# Designing a minibinder against a DUF424 family protein

The binder covers a surface of a DUF424 family protein from the DPANN group, where β-strands carrying nonpolar side chains lie beside a short aromatic helix and several charged loops. The binder itself is a helical minibinder of 90 residues.

Target sequence: MLVKIHKAEDRKIVSIADKDIIGKEFEEGEKYLKISEYFYNGEEMEEEKILELLKSTNSANIVGENAIKFAIDNSIIEEDHILKVEGVPCAIVIFDES

Starting binder sequence: SKSIDEILEELREEGYYQAENVVKNVKNQIARIGEKARIELIYQVAVQIEDAEEGKEIVFALIDELIEDEELKKKGYKLVEEIVEALKAQ

Structure prediction before any mutation:
């Protein structure tokens, strides 16, 4: 899975994406999803490192079947966060701030 | 001020379907998060704008709806401008 770190203000946003969908566009009725290279084309990262990274991350944007399965399996996202376009799942999660 | 549903309708009408999907995806989370966390949502919506100039005004309206603190609003507007410029260079 590819991971890219973005800063917004003093907060950190992480994108997690399946490598094989980078740069692709998906459309289904009124739904549209583009896997922008700017936002998603990061570096390969193993699941254990992603989990460690997320401990210091403020929000995540997750796209692709493998990335979403990883997120569900590790309780990062809830089912009602998932939107699908042409069968491609995506989700955004904002971690609570204390 | 505009509601989230009105913003969604504008995104669809102007053809920003990616940004519409992002807002739909997080719609139920907005009520549960603080104002600083909403800047992260604004960032993620902004990166999905394909026509950066026209979509920018709709994202500004989203900032106005979600953010009350005037200093944070200014940072949000600036962030959107920076994202738009970065996407043009892509």
């Amino acid at each position: 899975m590819l991971v890219k770190i973005h800063k917004a203000e003093d907060r950190k946003i992480v994108s997690i994406a399946d490598k094989d969908i980078i740069g692709k566009e998906f459309e289904e009725g009124e739904k549209y999803l583009k896997i922008s290279e700017y936002f998603y084309n990061g570096e390969e990262m193993e699941e254990e490192k992603i989990l460690e990274l997320l401990k210091s991350t403020n929000s995540a944007n997750i796209v692709g079947e493998n990335a979403i399965k990883f997120a569900i399996d590790n309780s990062i996202i809830e089912e009602d966060h998932i939107l699908k376009v042409e069968g491609v799942p995506c989700a955004i999660v904002i971690f609570d701030e204390s | 001020s505009k509601s989230i549903d009105e913003i969604l309708e504008e995104l669809r009408e102007e053809g920003y379907y990616q940004a519409e999907n992002v807002v739909k995806n997080v719609k139920n989370q907005i009520a549960r998060i603080g104002e600083k966390a909403r800047i992260e949502l604004i960032y993620q919506v902004a990166v999905q704008i394909e026509d950066a100039e026209e979509g920018k005004e709709i994202v500004f309206a989203l900032i106005d709806e979600l953010i009350e603190d005037e200093e944070l609003k200014k940072k949000g507007y600036k962030l959107v401008e920076e994202i738009v410029e970065a996407l043009k260079a892509q």

Every structure and effect described here comes from computational prediction, with nothing measured. Each candidate is compared with the parent sequence, the best design up to that point, and all substitutions are in the binder.

1. With V47L, the binder is expected to bind about as tightly. In helix 3, valine rests against target Y38 and F39. The longer leucine keeps F39 but trades Y38 for target H6 and I13, while binder Y43 loses its hydrogen bond to H6. The gains and losses may cancel, and the parent sequence stays.

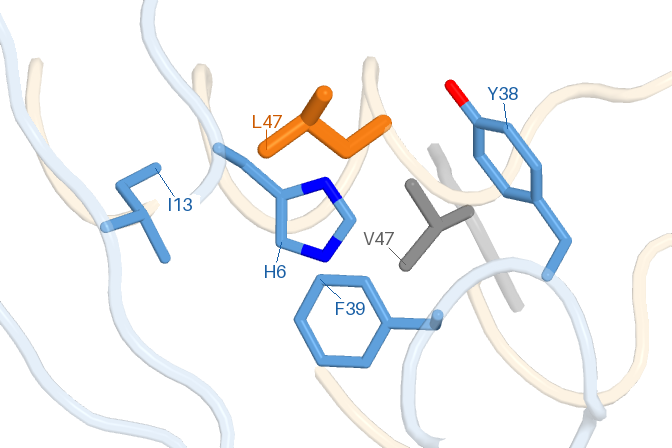
V47L beside target H6, I13, Y38 and F39, with the old side chain gray, the new one orange and target residues blue. Dashes in these pictures mark polar contacts in a single prediction; the text counts only contacts that most of the models share.

2. The way I see it, E40A, Q44E and K75E together are a predicted non-event for binding. A40 gives up a salt bridge to target R11, and E44 keeps the hydrogen bond to target S59 but loses the one to N61. In helix 5, E75 replaces attraction to target E9 with repulsion. The contacts do not explain why this costs so little. None of these substitutions is kept.

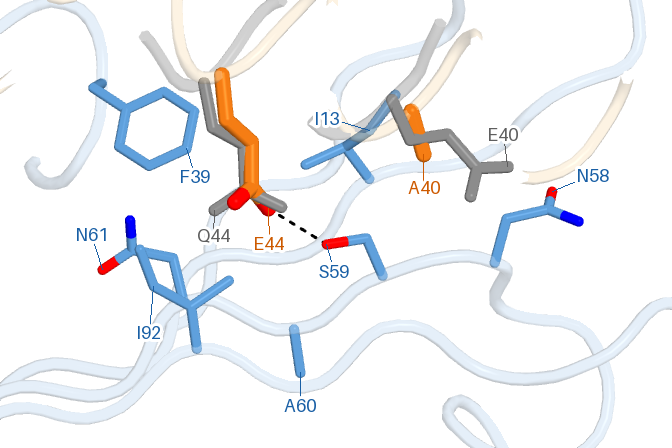
Q44E and E40A near target I13, F39, N58, S59 and N61.

3. Once L79V is introduced, the predicted interaction strengthens greatly. Leucine in helix 5 only grazes target A8, whereas valine settles against target E9 and R11. The binder shifts, bringing its E40 and L41 onto target I94. A shorter nonpolar side chain probably lets the helix sit closer to this loop. This candidate becomes the parent sequence.

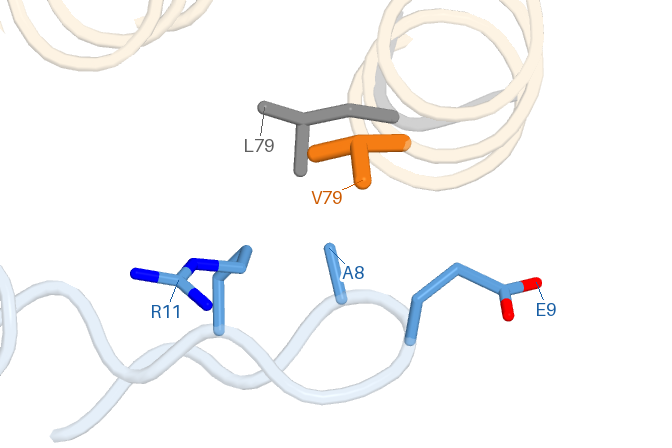
L79V near target A8, E9 and R11, with the old binder overlaid on the new pose.

4. When N21Q, E40A and V79S are introduced into the parent sequence, predicted binding is greatly weakened. No reliable bound arrangement emerges, so the new contacts are unknown. The substitutions alter helix 2's hydrogen bond donor to the backbone of target Y32, remove the charge paired with target R11, and replace the valine against target E9 and R11. Any of these could matter, and all are discarded.

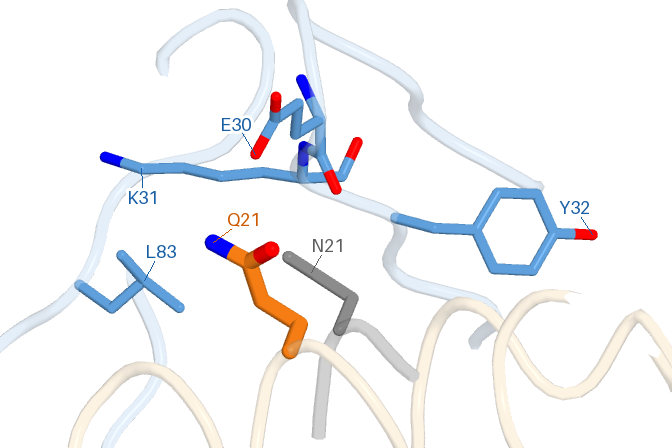
N21Q near target E30, K31, Y32 and L83, with the variant overlaid on the earlier design's pose.

5. What I83V and A86N do to predicted binding is weaken it sharply. These helix 5 positions make only glancing contact before and after: V83 stays near target A8 but leaves I13, and N86 brushes target K7 as well as Y38. Binder Q18 also slips off target Y32. Such small changes hardly account for the loss, and the pair is dropped.

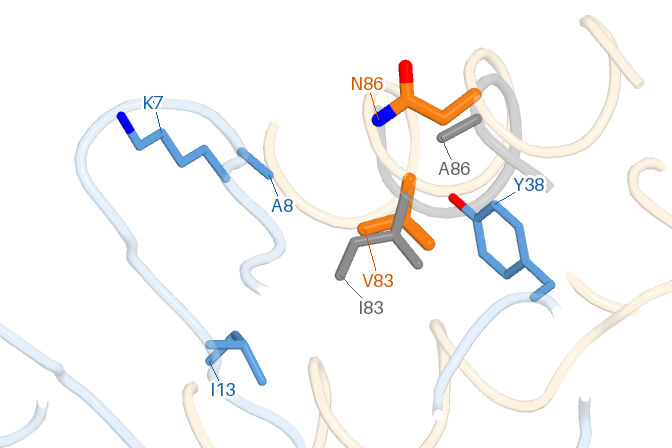
A86N and I83V near target K7, A8, I13 and Y38.

6. With V79N, the binder is expected to bind far less tightly. Valine's snug contact with target E9 and R11 gives way to a light touch, and binder K78 loses E9 too. Although the loop is charged, the position seems to need a compact nonpolar group against the carbon portions of those side chains. V79 stays.

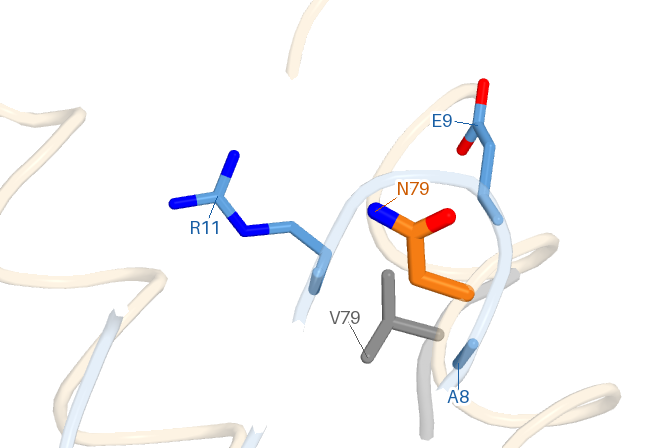
V79N beside target A8, E9 and R11.

7. As I read it, K75E is a predicted loss for binding. In the current pose, lysine forms a salt bridge with target D10, despite lying near positive R11. Glutamate puts a negative charge beside D10, a likely cause. The same substitution was tolerated in candidate 2, but with other changes and an earlier pose. K75 stays.

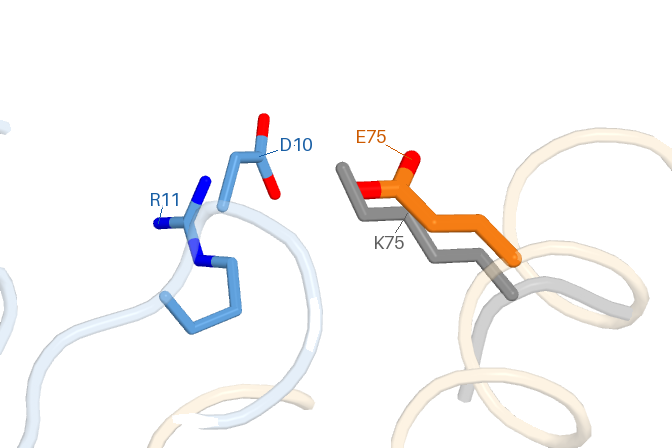
K75E beside target D10 and R11.

8. Once G34S, E40D and E82T are introduced, the modelled interaction strengthens, and the pose shifts. In a binder loop, S34 edges toward target D96, where glycine had no lasting contact. The shorter D40 keeps the salt bridge to target R11 and adds a hydrogen bond to target S59. T82 forfeits glutamate's contacts, including a hydrogen bond to the backbone of target E9, but removes a repulsion with E9. Credit cannot be divided, and all three enter the parent sequence.

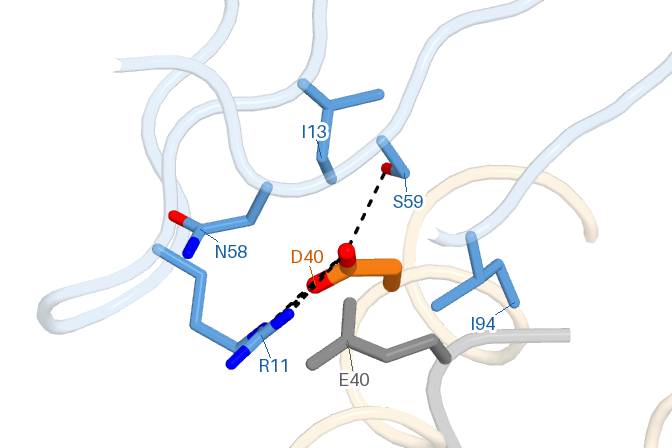
E40D among target R11, I13, N58, S59 and I94.

9. When Y43F is introduced into the parent sequence, predicted binding is improved. This helix 3 ring loses its hydrogen bond to target H6 and its contact with F39. It still lies on target H6, A8 and I13, and now reaches K7 and R11. Removing the hydroxyl may let the ring fit better along the strands. F43 is carried forward.

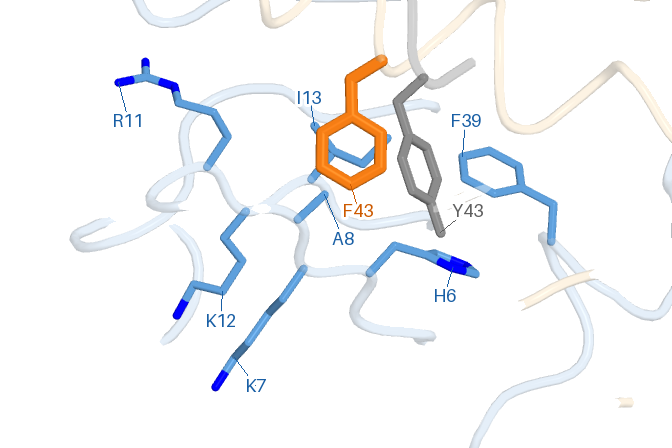
Y43F against target H6, K7, A8, R11, I13 and F39.

10. What D40W and F43M do to expected binding is weaken it greatly. The binder moves, and tryptophan lands among target L33, V63, L83 and I92, abandoning the R11 salt bridge. Methionine leaves the ring's site and merely skims target N61 and I92. Helix 2 loses contacts with target Y32 and I92. The bulky residue's new contacts apparently cannot repay this disruption, so neither substitution is kept.

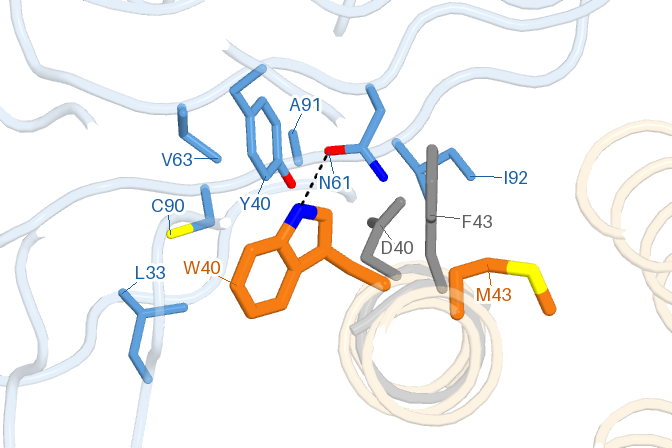
D40W and F43M near target L33, N61, V63 and I92, with the old binder overlaid on the new pose.

11. With E50D, the binder is expected to bind about as tightly. Glutamate in this binder loop forms a salt bridge with target K34, while the shorter aspartate finds no consistent partner. That bridge probably contributes little, as is common for charge pairs exposed to water. The parent sequence is unchanged.

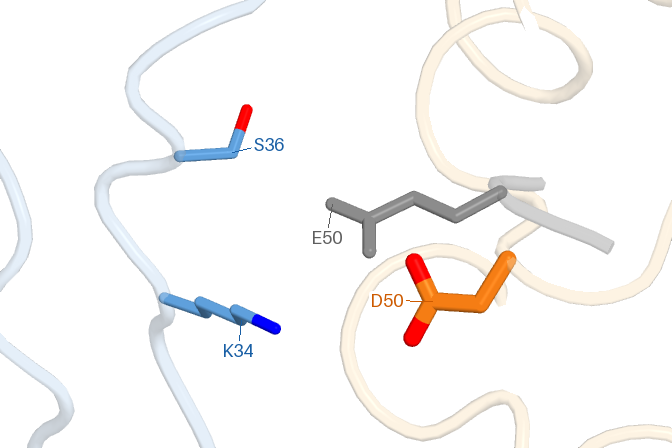
E50D near target K34 and S36.

12. The way I see it, N25I with A86Q is a predicted gain for binding. In helix 2, isoleucine meets the same target L83 and I92 as asparagine did, with chemistry better matched to these greasy residues. Where alanine only brushed target Y38, Q86 hydrogen bonds to the backbone of target K7, a bond the shorter asparagine in candidate 5 did not make. Either substitution could be responsible, and both join the parent sequence.

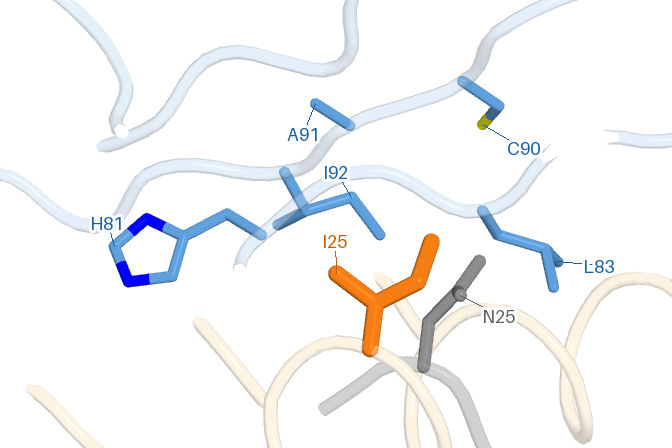
N25I beside target H81, L83, C90, A91 and I92.

13. Once I33L is introduced, the predicted interaction persists essentially unaltered. This binder loop residue moves from target D96 to I94, a more natural nonpolar partner, while binder Q18 loses its hold on target L33 and K34. The changes may offset each other, and I33 is retained.

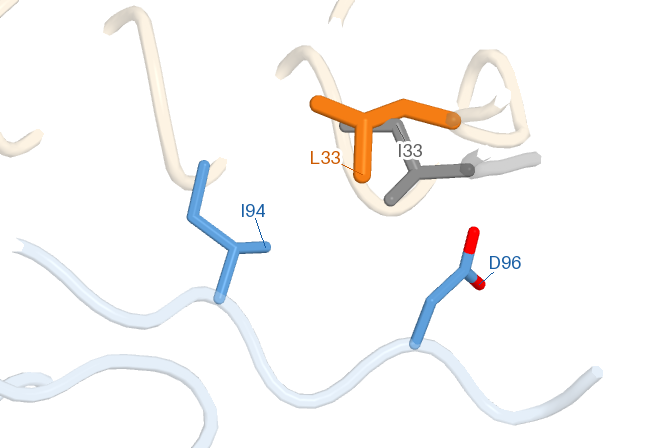
I33L near target I94 and D96.

14. When G76A is introduced into the parent sequence, predicted binding is left much the same. Neither residue at this helix 5 position makes lasting contact with the target, so the added methyl group presumably has little to act on. G76 remains.

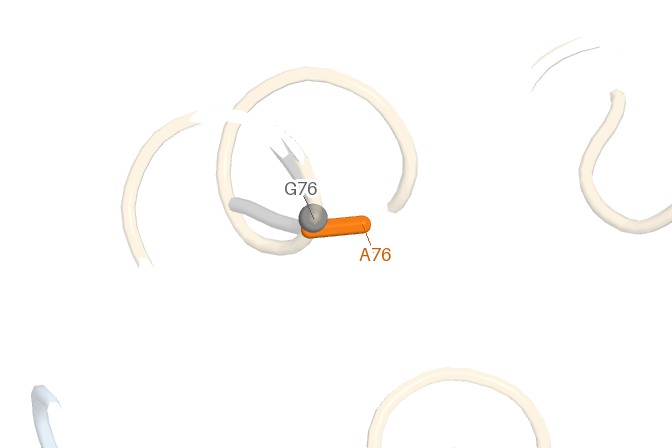
G76A, with no target residue close enough to be drawn.

15. What V47T does to predicted binding is leave it about as is. Threonine has nearly valine's shape and rests on the same target F39, although binder L41 and Q44 lose packing against target I94 and S59, respectively. Together with candidate 1, this suggests that the position tolerates modest changes in size and polarity. V47 stays.

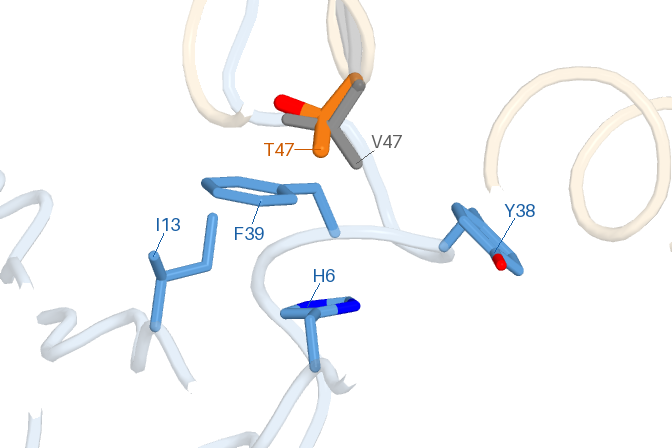
V47T near target H6, I13, Y38 and F39.

16. With K78Y, the binder is expected to bind far less tightly. Both side chains lie against target E9, but tyrosine lacks the positive charge that complements it. Binder T82 also loses its hydrogen bond to E9, and binder I83 leaves target A8. The rigid ring may unsettle helix 5 along this loop. K78 is kept.

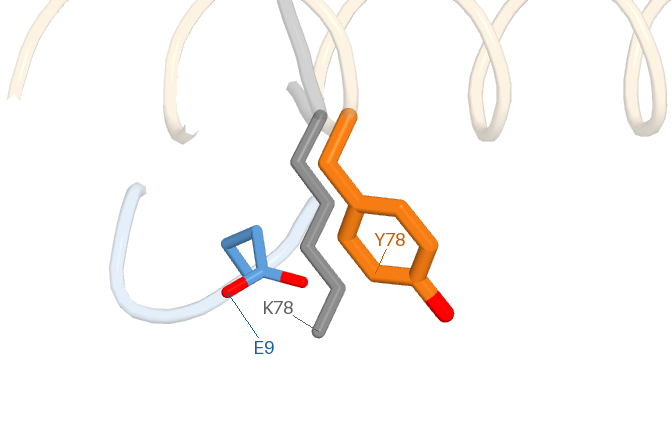
K78Y beside target E9.

17. As I read it, I33M, V79T and T82D together are a predicted loss for binding. M33 moves from target D96 to I94, and T79 still touches target E9, now with a more polar side chain. D82 replaces a hydrogen bond to E9 with repulsion and loses target A8. That charge conflict is a plausible cause, though the substitutions are not separated. The parent sequence stands.

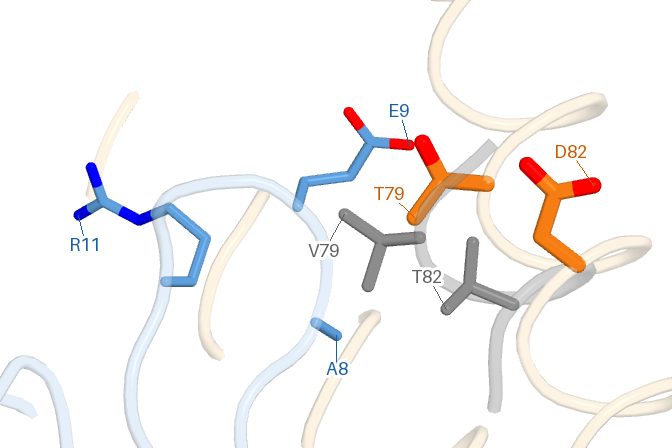
V79T and T82D near target A8, E9 and R11.

The best design overall is candidate 12, which carries N25I, G34S, E40D, Y43F, L79V, E82T and A86Q. Its interface is modelled with confidence, and it is predicted to bind far better than the starting binder.

Final binder sequence: SKSIDEILEELREEGYYQAENVVKIVKNQIARISEKARIDLIFQVAVQIEDAEEGKEIVFALIDELIEDEELKKKGYKVVETIVEQLKAQ

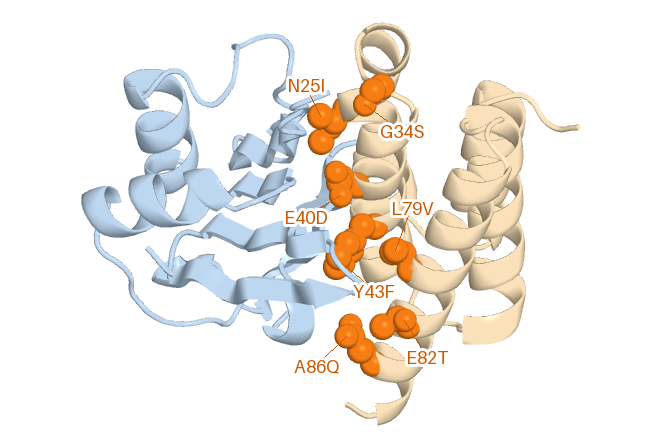
The final complex, with the target pale blue, the binder pale orange and side chains that differ from the start as orange spheres.

The predictions favor a close fit along the target's H6–I13 strands and loop. The clearest single gains come from a compact, nonpolar valine at binder position 79, against target E9, and a phenylalanine at 43, over target H6, A8 and I13. Lysines at binder 75 and 78 suit the acidic target D10 and E9.

With less certainty, since they arrive in groups, the predictions also favor aspartate at binder 40 for target R11, isoleucine at 25 for target L83 and I92, serine at 34 for target D96, threonine at 82 for target E9, and glutamine at 86 for the backbone of target K7. Binder V22 and V26 add nonpolar cover on target I92, while binder Q18 and N21 hydrogen bond to the target backbone around Y32. Binder positions 33, 47, 50 and 76 tolerate the conservative substitutions tried singly.

The changes to avoid, on these predictions, are leucine or polar residues at binder 79, tyrosine at 78, acidic residues facing target E9 and D10, tryptophan at 40 combined with loss of the ring at 43, and the pairing of I83V with A86N.